The target is a cobalamin-dependent protein, or possibly one domain of it.

Target sequence: MRRGLRTSRRPAAAGGLDVVLATIASDSHTWNLIFLELLLREWGHRVVNLGPCVPDALLRGECQARRPDLVVISTVNGHGADEGARLARTLRAAPGLGTVPLVIGGKLGTGQEDPLVSARNLVDAGFSAVFGHDNGGMARFRRFVDRVGAGARC

The binder is a nanobody, numbered sequentially along its chain rather than by an antibody scheme.

Starting sequence: DVQLVESGGGLVQAGGSLRVSCAASGRTDTLFSMGWFRQAPGKEREFVAAIDLFIGLTYYADSVKGRFTISRDSAKNTVYLQMNSLKPEDTAVYYCAASRSTVPRLAYLLSAYDYWGQGTQVTVSS

Here is the predicted structure of the unmutated complex.
């Protein structure tokens, strides 16, 4: 069975993470994904951008096949709080994905929910961290990614 | 490569208050959460409280909600457990624990924690 490919991973000696980047299924925006892809690559990471409108099952299959170091969900259509929670539950139930770092950010919702309550609900569903569209969100995202990288180095 | 040192345990009368603390050292840049567990004589170690070091969300066992508060200082290497309205049933050895897990909702599980302190005794007299 060979698959140098299969469960093989590049050693962390190069310093970069393997990142899967996607939206939620209902979000057709692409510019936020392109921006994040370029930013993550500038920070030294390898990115697979799955594009807009990614169904939960497709994301799960790609993550199981690729075994990324980090999964990033970026969404700006306002449905991130509820669809993100469903997505997280789907991923966390899948074999091999129980502990992978999983984050969501962007414009996650409006309406009546308190942003802190939305963040707690998403974390309780399985996200590792939640980044809103507020000031400082990008800096917090950078720090999260850096800390994931610190855990990967020997 | 991570060491946890608890302090602040002691003897206190029922209804009183006590604060225990846990200082982390070593490779603390790999930690995503810290928490407190306790073990009374003849019982299993049980979850008390946890805090996510990155987001700051807190989790509590039902038996301590409203009485205990977990917090951390701005240096992020020390967590505290403020225990108010103490009861004899709170008598136990309190253990600090730390986790590399990036999944905060698992904070109540013993198996989520990679590092443990030696424990500090809290005794609540009637």
């Amino acid at each position: 069975m060979r698959r140098g490919l299969r469960t093989s991973r590049r050693p962390a000696a190069a310093g970069g993470l393997d990142v899967v980047l996607a939206t939620i299924a209902s979000d057709s925006h692409t510019w936020n994904l392109i921006f994040l892809e370029l930013l993550l690559r500038e920070w030294g990471h390898r990115v697979v951008n799955l594009g807009p409108c990614v169904p939960d099952a497709l994301l799960r299959g790609e993550c199981q096949a690729r075994r990324p170091d980090l999964v990033v969900i970026s969404t700006v259509n306002g449905h991130g709080a509820d669809e993100g929670a469903r997505l997280a539950r789907t991923l966390r139930a899948a074999p091999g994905l129980g502990t992978v770092p999983l984050v969501i950010g962007g414009k996650l919702g409006t309406g009546q929910e308190d942003p802190l309550v939305s963040a707690r609900n998403l974390v309780d569903a399985g996200f590792s961290a939640v980044f809103g569209h507020d000031n400082g969100g990008m800096a917090r995202f950078r720090r999260f990614v850096d800390r994931v990288g610190a855990g990967a180095r020997c | 490569d991570v060491q946890l040192v608890e302090s602040g345990g002691g003897l206190v009368q029922a209804g009183g208050s006590l604060r225990v603390s846990c200082a982390a050292s070593g490779r603390t840049d790999t930690l995503f959460s810290m928490g407190w567990f306790r073990q009374a004589p003849g019982k299993e170690r049980e979850f008390v409280a946890a805090i996510d070091l990155f987001i700051g969300l807190t989790y509590y066992a039902d038996s301590v909600k409203g009485r205990f508060t977990i917090s951390r200082d701005s240096a992020k290497n020390t967590v505290y457990l403020q225990m108010n309205s103490l009861k004899p049933e709170d008598t136990a050895v309190y253990y600090c624990a730390a986790s590399r897990s990036t999944v905060p909702r698992l904070a109540y599980l013993l198996s989520a924690y990679d590092y443990w302190g030696q424990g500090t005794q809290v005794t609540v007299s009637s």

The site on the target spans helical stretches around Arg92, Val123 and Phe144, the strand residues Ala129 and Phe131, and loops around Thr99 and Ser128. It mixes nonpolar side chains with several arginines, and all three of the nanobody's CDR loops reach it. All structures and binding outcomes here come from computation, not measurement.

Each mutant is compared with the parent sequence, the most favorable design up to that point.

## Mutant 1: L57F

L57F, in CDR2, is predicted to be helpful. The binder's Leu57 lies against Arg120 and Val123 of the target, and phenylalanine keeps these partners while reaching Ala119. A broad ring plausibly covers more of this helix, including the nonpolar stem of the arginine. Elsewhere, the binder's Ile55 gains contact with target Val123 and its Thr102 adds a hydrogen bond to target Ser128, so the benefit may be distributed. Phe57 joins the parent sequence.

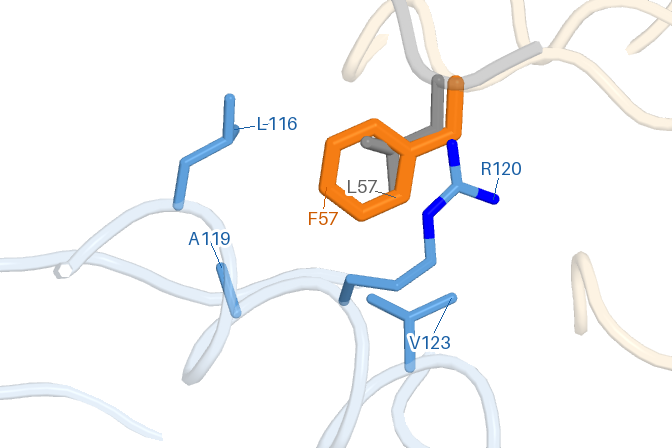
L57F beside target Ala119, Arg120 and Val123, with the old side chain gray, the new one orange and target residues blue. Here and below, any dashes link polar atoms that lie close in one sampled model; the discussion ignores those that don't recur across predictions.

## Mutant 2: F32K

By the score, the CDR1 substitution F32K is greatly inferior. The binder's Phe32 rests against Phe144, Arg147 and Val148 on a target helix. The lysine mutant cannot be placed reliably, so its contacts are unknown. A likely explanation is that it removes a ring from a largely nonpolar patch and brings a positive charge toward Arg147. Phe32 stays.

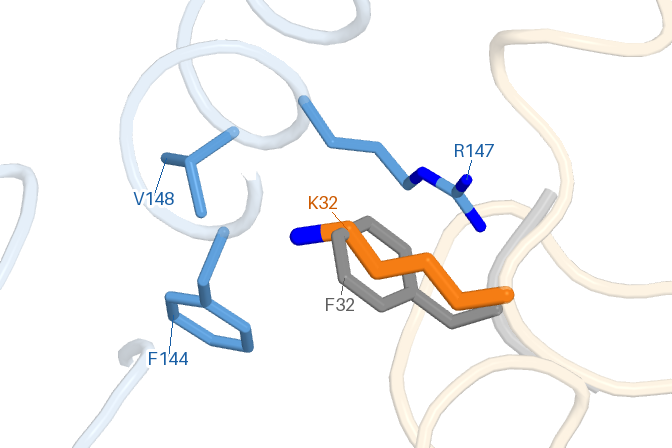
F32K laid onto the earlier design's pose, with target Phe144, Arg147 and Val148.

## Mutant 3: V103S

V103S, in CDR3, is predicted to be harmful. In the parent sequence, Val103 fits against the target's Arg92 and Thr99, whereas the smaller, polar serine only grazes Gly98 and Thr99. The binder's Arg105 now lies near the like charge of target Arg92, and its Phe54 shifts from target Ala129 and Phe131 toward Arg147. Losing nonpolar bulk here seems to unsettle the wider interface, and valine is kept.

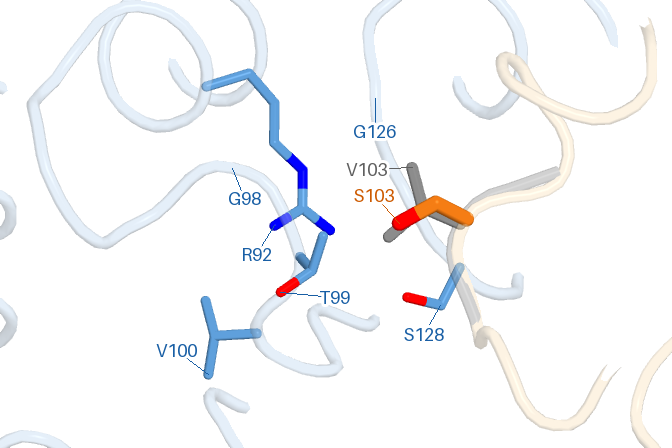
V103S among target Arg92, Gly98 and Thr99.

## Mutant 4: F57I

In CDR2, F57I is far inferior by the score. Isoleucine still meets the target's Arg120 and Val123 but misses Ala119, and the binder's Ile55 and Thr102 lose their contacts with target Val123 and Phe144, respectively. Since leucine also trails phenylalanine, this surface appears to favor a flat ring over a branched aliphatic chain. The parent sequence retains Phe57.

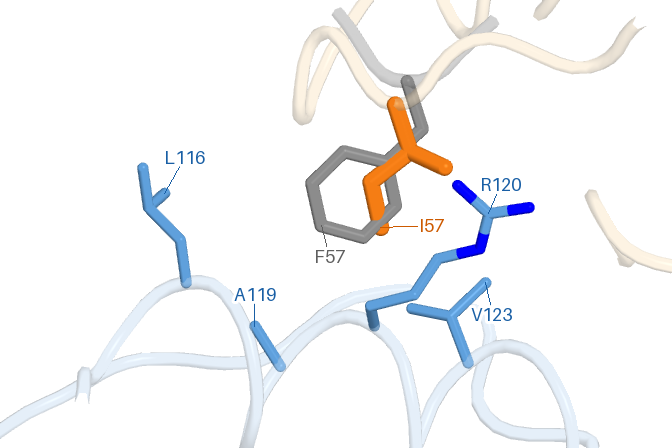
F57I next to target Ala119, Arg120 and Val123.

## Mutant 5: P104F

The CDR3 substitution P104F is predicted to be very harmful. The binder's Pro104 nestles against Val123 and Ser128 of the target, and with phenylalanine no dependable binding arrangement emerges. The large ring may not fit, or the loop may need the backbone restraint that proline supplies. This mutant alone cannot separate those possibilities. Proline remains.

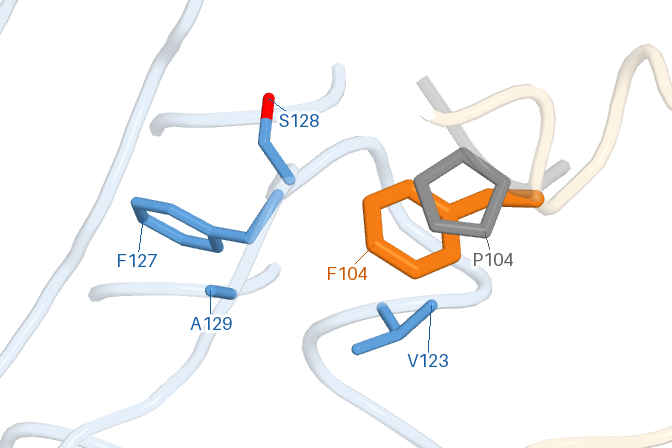
P104F superimposed on the earlier design's pose, near target Val123, Phe127, Ser128 and Ala129.

## Mutant 6: V103I

V103I is predicted to be harmless, leaving the outcome about level. Like valine, isoleucine at this CDR3 position contacts the target's Arg92 and Thr99. A hydrogen bond from the backbone of binder Thr58 to target Arg120 disappears at no evident net cost. Set beside serine, this suggests that a branched nonpolar side chain suits the spot, while an extra carbon adds little. Val103 is retained.

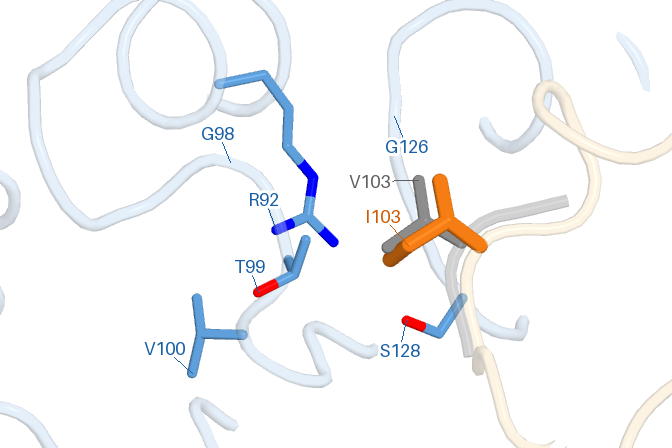
V103I with target Arg92, Thr99 and neighboring loop residues.

## Mutant 7: P104V

P104V, in CDR3, proves much inferior by the score. Proline's fit against target Val123 and Ser128 again gives way to an uncertain placement of the binder. Valine is close to proline in size, so excess bulk is unlikely to account for both substitutions here. The better inference is that proline's ring shape, or its hold on the loop backbone, matters. The parent sequence is unchanged.

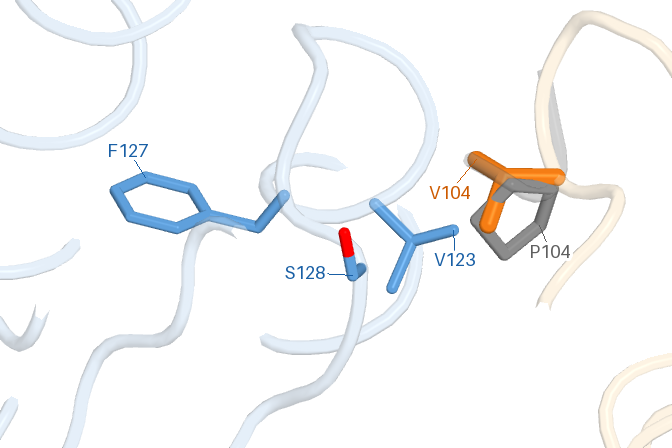
P104V near target Val123, Phe127 and Ser128.

## Mutant 8: F32W

The CDR1 substitution F32W is superior by the score. Tryptophan has the same target partners as phenylalanine: Phe144, Arg147 and Val148. Its larger ring system may cover them more fully and interact well with the arginine's positive charge, although the contacts alone do not establish this. The gain comes even though binder Thr30 leaves target Ala150 and Gly151, and binder Thr58 loses its backbone hydrogen bond to target Arg120. Trp32 is carried forward with Phe57.

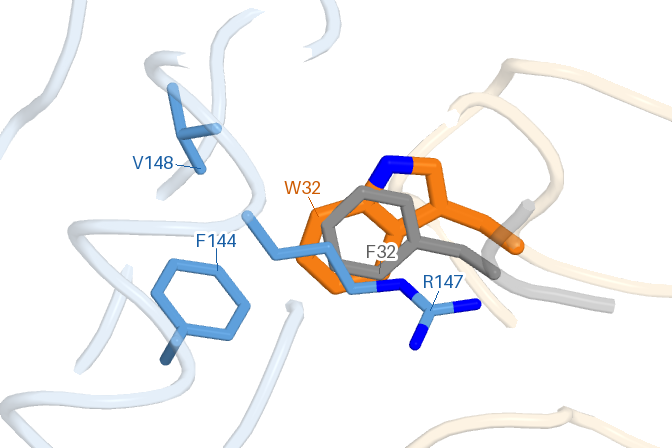
F32W against target Phe144, Arg147 and Val148.

## Mutant 9: D114G

D114G, late in CDR3, is predicted to be helpful. Neither aspartate nor glycine makes lasting contact with the target, and the only interface change is that binder Phe57 loses touch with target Ala119. The contacts do not explain the gain, though removing a charge or freeing the backbone could affect the loop indirectly. The Ala119 contact is evidently dispensable. Gly114 enters the parent sequence.

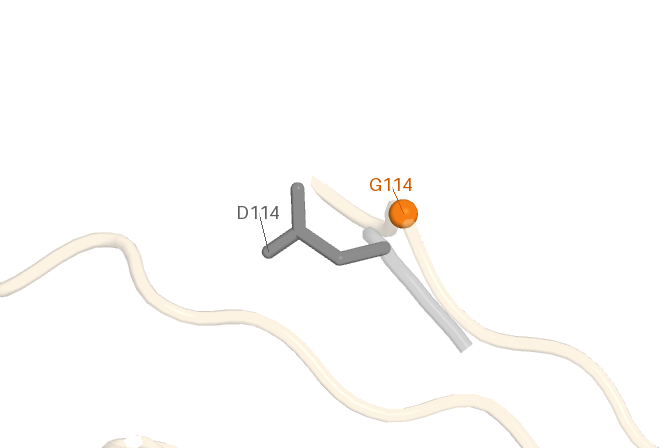
D114G, with no target residue near enough to be drawn.

## Mutant 10: S101N

By the score, S101N is neither superior nor inferior. The binder's Ser101, in CDR3, has no consistent partner on the target, while the longer asparagine reaches Thr99. A light touch from a polar side chain may offer little over its contact with water, and an added contact need not improve a design. Serine stays.

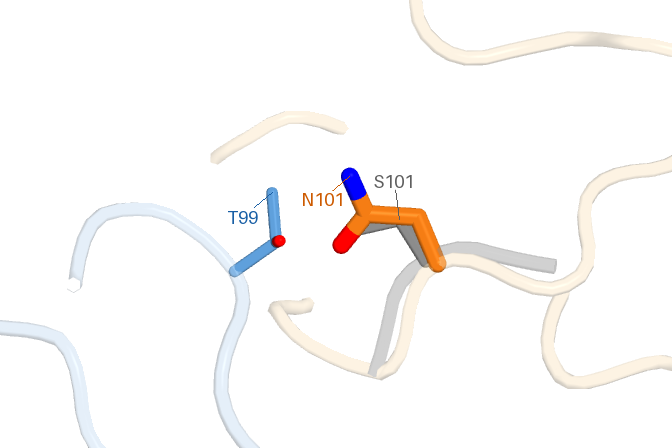
S101N beside target Thr99.

## Mutant 11: Y59Q

Y59Q, in CDR2, is predicted to be strongly harmful. The binder's Tyr59 only brushes target Arg120 and Val123, and glutamine makes no persistent contact. Farther off, binder Thr30 separates from target Cys154 and binder Arg105 from target Arg92. Such slight direct contact hardly explains so large a loss. Tyrosine may instead support the nanobody's own loops, and it is kept.

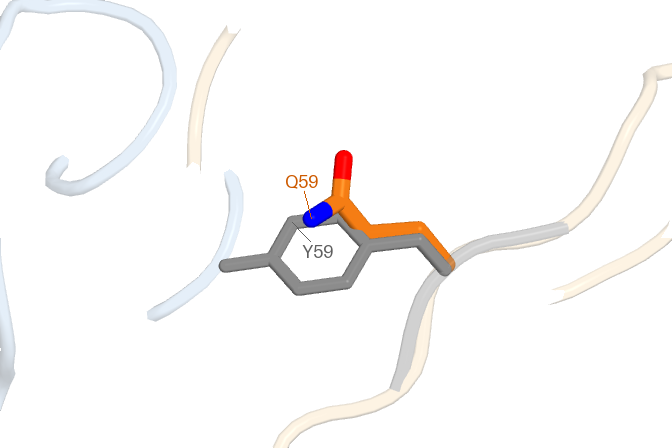
Y59Q with the old binder laid onto the new pose and no target residue within drawing range.

## Mutant 12: D29E

In CDR1, D29E is predicted to be harmless, with no clear gain. The binder's Asp29 skims the target's Arg147 and Ala150, and the longer glutamate settles against Ala150. The negative charge is preserved, but no salt bridge appears with the nearby arginines, which may be why the extra reach does little. Asp29 remains in the parent sequence.

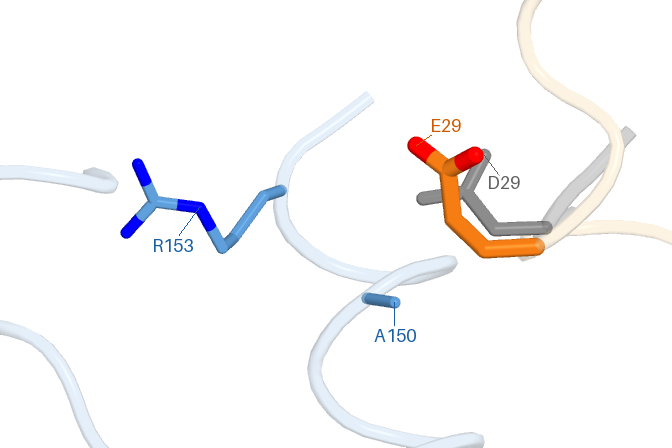
D29E near target Ala150 and Arg153.

## Mutant 13: V103A

The CDR3 substitution V103A is inferior by the score. Alanine gives up valine's contacts with target Arg92 and Thr99 and only just reaches Gly98. The binder's Arg105 trades its hydrogen bond to the target backbone at Ala125 for one at Gly98 and, as with serine, lies near the like charge of Arg92. Because alanine is nonpolar, the shared problem seems to be small size more than polarity. Valine is kept.

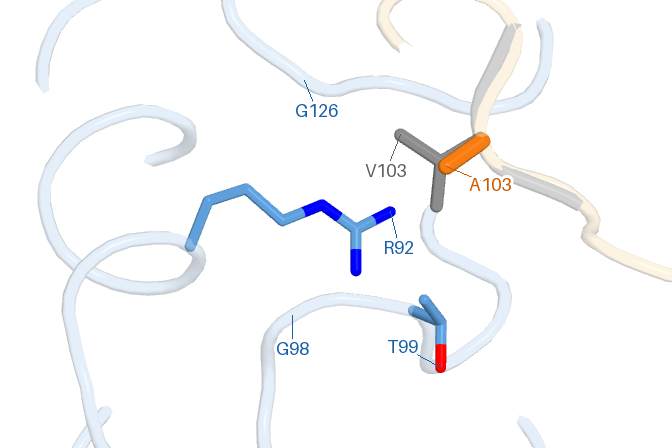
V103A with target Arg92, Gly98, Thr99 and Gly126.

## Mutant 14: W32D

W32D is predicted to be severely harmful. This CDR1 substitution removes the ring that covers target Phe144, Arg147 and Val148, and the mutant has no trustworthy placement. Aspartate might seem a natural partner for Arg147, yet both charges tried here fare badly while both aromatic residues are accommodated. The patch most likely needs broad nonpolar coverage. Trp32 is retained.

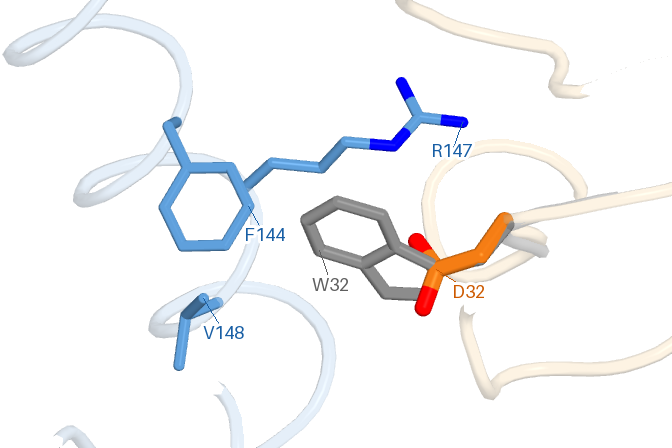
W32D overlaid on the earlier design's pose, with target Phe144, Arg147 and Val148.

## Mutant 15: I55T

I55T, in CDR2, comes out about even by the score. The binder's Ile55 touches target Val123 and Ala129, while threonine keeps only Ala129, and binder Phe57 regains target Ala119. Threonine preserves isoleucine's branching near the backbone, which may be enough here. The parent sequence keeps isoleucine.

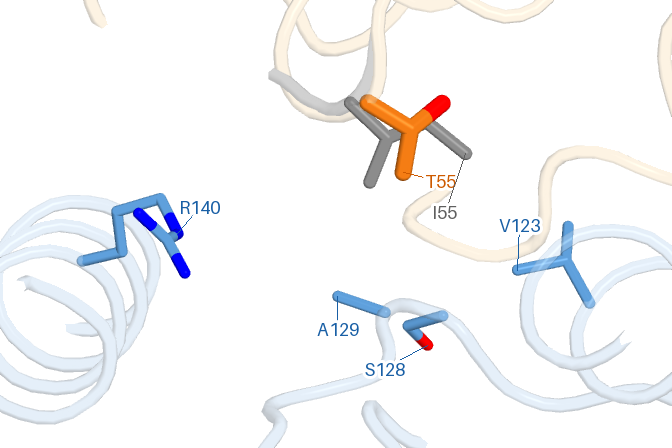
I55T beside target Val123 and Ala129.

## The resulting design

The best design overall carries F32W/L57F/D114G. It is far superior to the starting nanobody by the score, and its interface is modelled with confidence.

Final sequence: DVQLVESGGGLVQAGGSLRVSCAASGRTDTLWSMGWFRQAPGKEREFVAAIDLFIGFTYYADSVKGRFTISRDSAKNTVYLQMNSLKPEDTAVYYCAASRSTVPRLAYLLSAYGYWGQGTQVTVSS

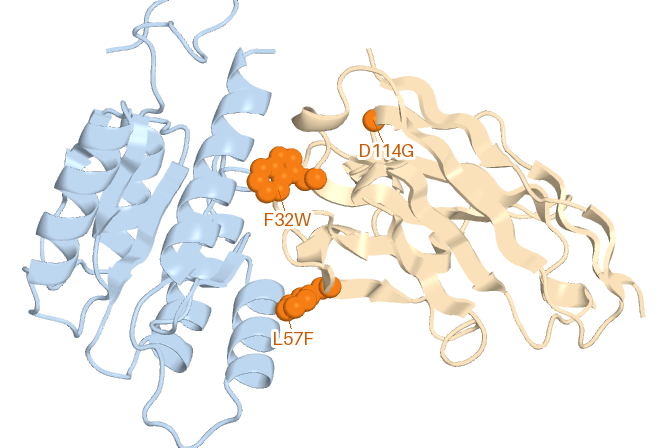
The whole final complex, with the target pale blue, the binder pale orange and the side chains that differ from the start as orange spheres.

## What the target asks of a binder

The predictions favor aromatic side chains on the target's helices: tryptophan at binder position 32, over Phe144, Arg147 and Val148, and phenylalanine at position 57, over Arg120 and Val123. In CDR3 they favor valine or isoleucine at 103, against target Arg92 and Thr99, and proline at 104, against target Val123 and Ser128. Tyr59 and Gly114 of the binder are also preferred, for reasons that direct contacts leave open.

The modelled interface further relies on binder Phe54, which lies across target Ala129, Phe131 and Phe144, and on hydrogen bonds from binder Leu31, Thr102 and Arg105, although none of these is varied. Binder positions 29, 55 and 101 each tolerate the one substitution tried.

The predictions argue against a charge of either sign at 32, an aliphatic residue in place of the ring at 57, a small side chain at 103, and replacing Pro104 or Tyr59. Although the site is rich in arginine, its preferences appear to center on nonpolar coverage and loop shape.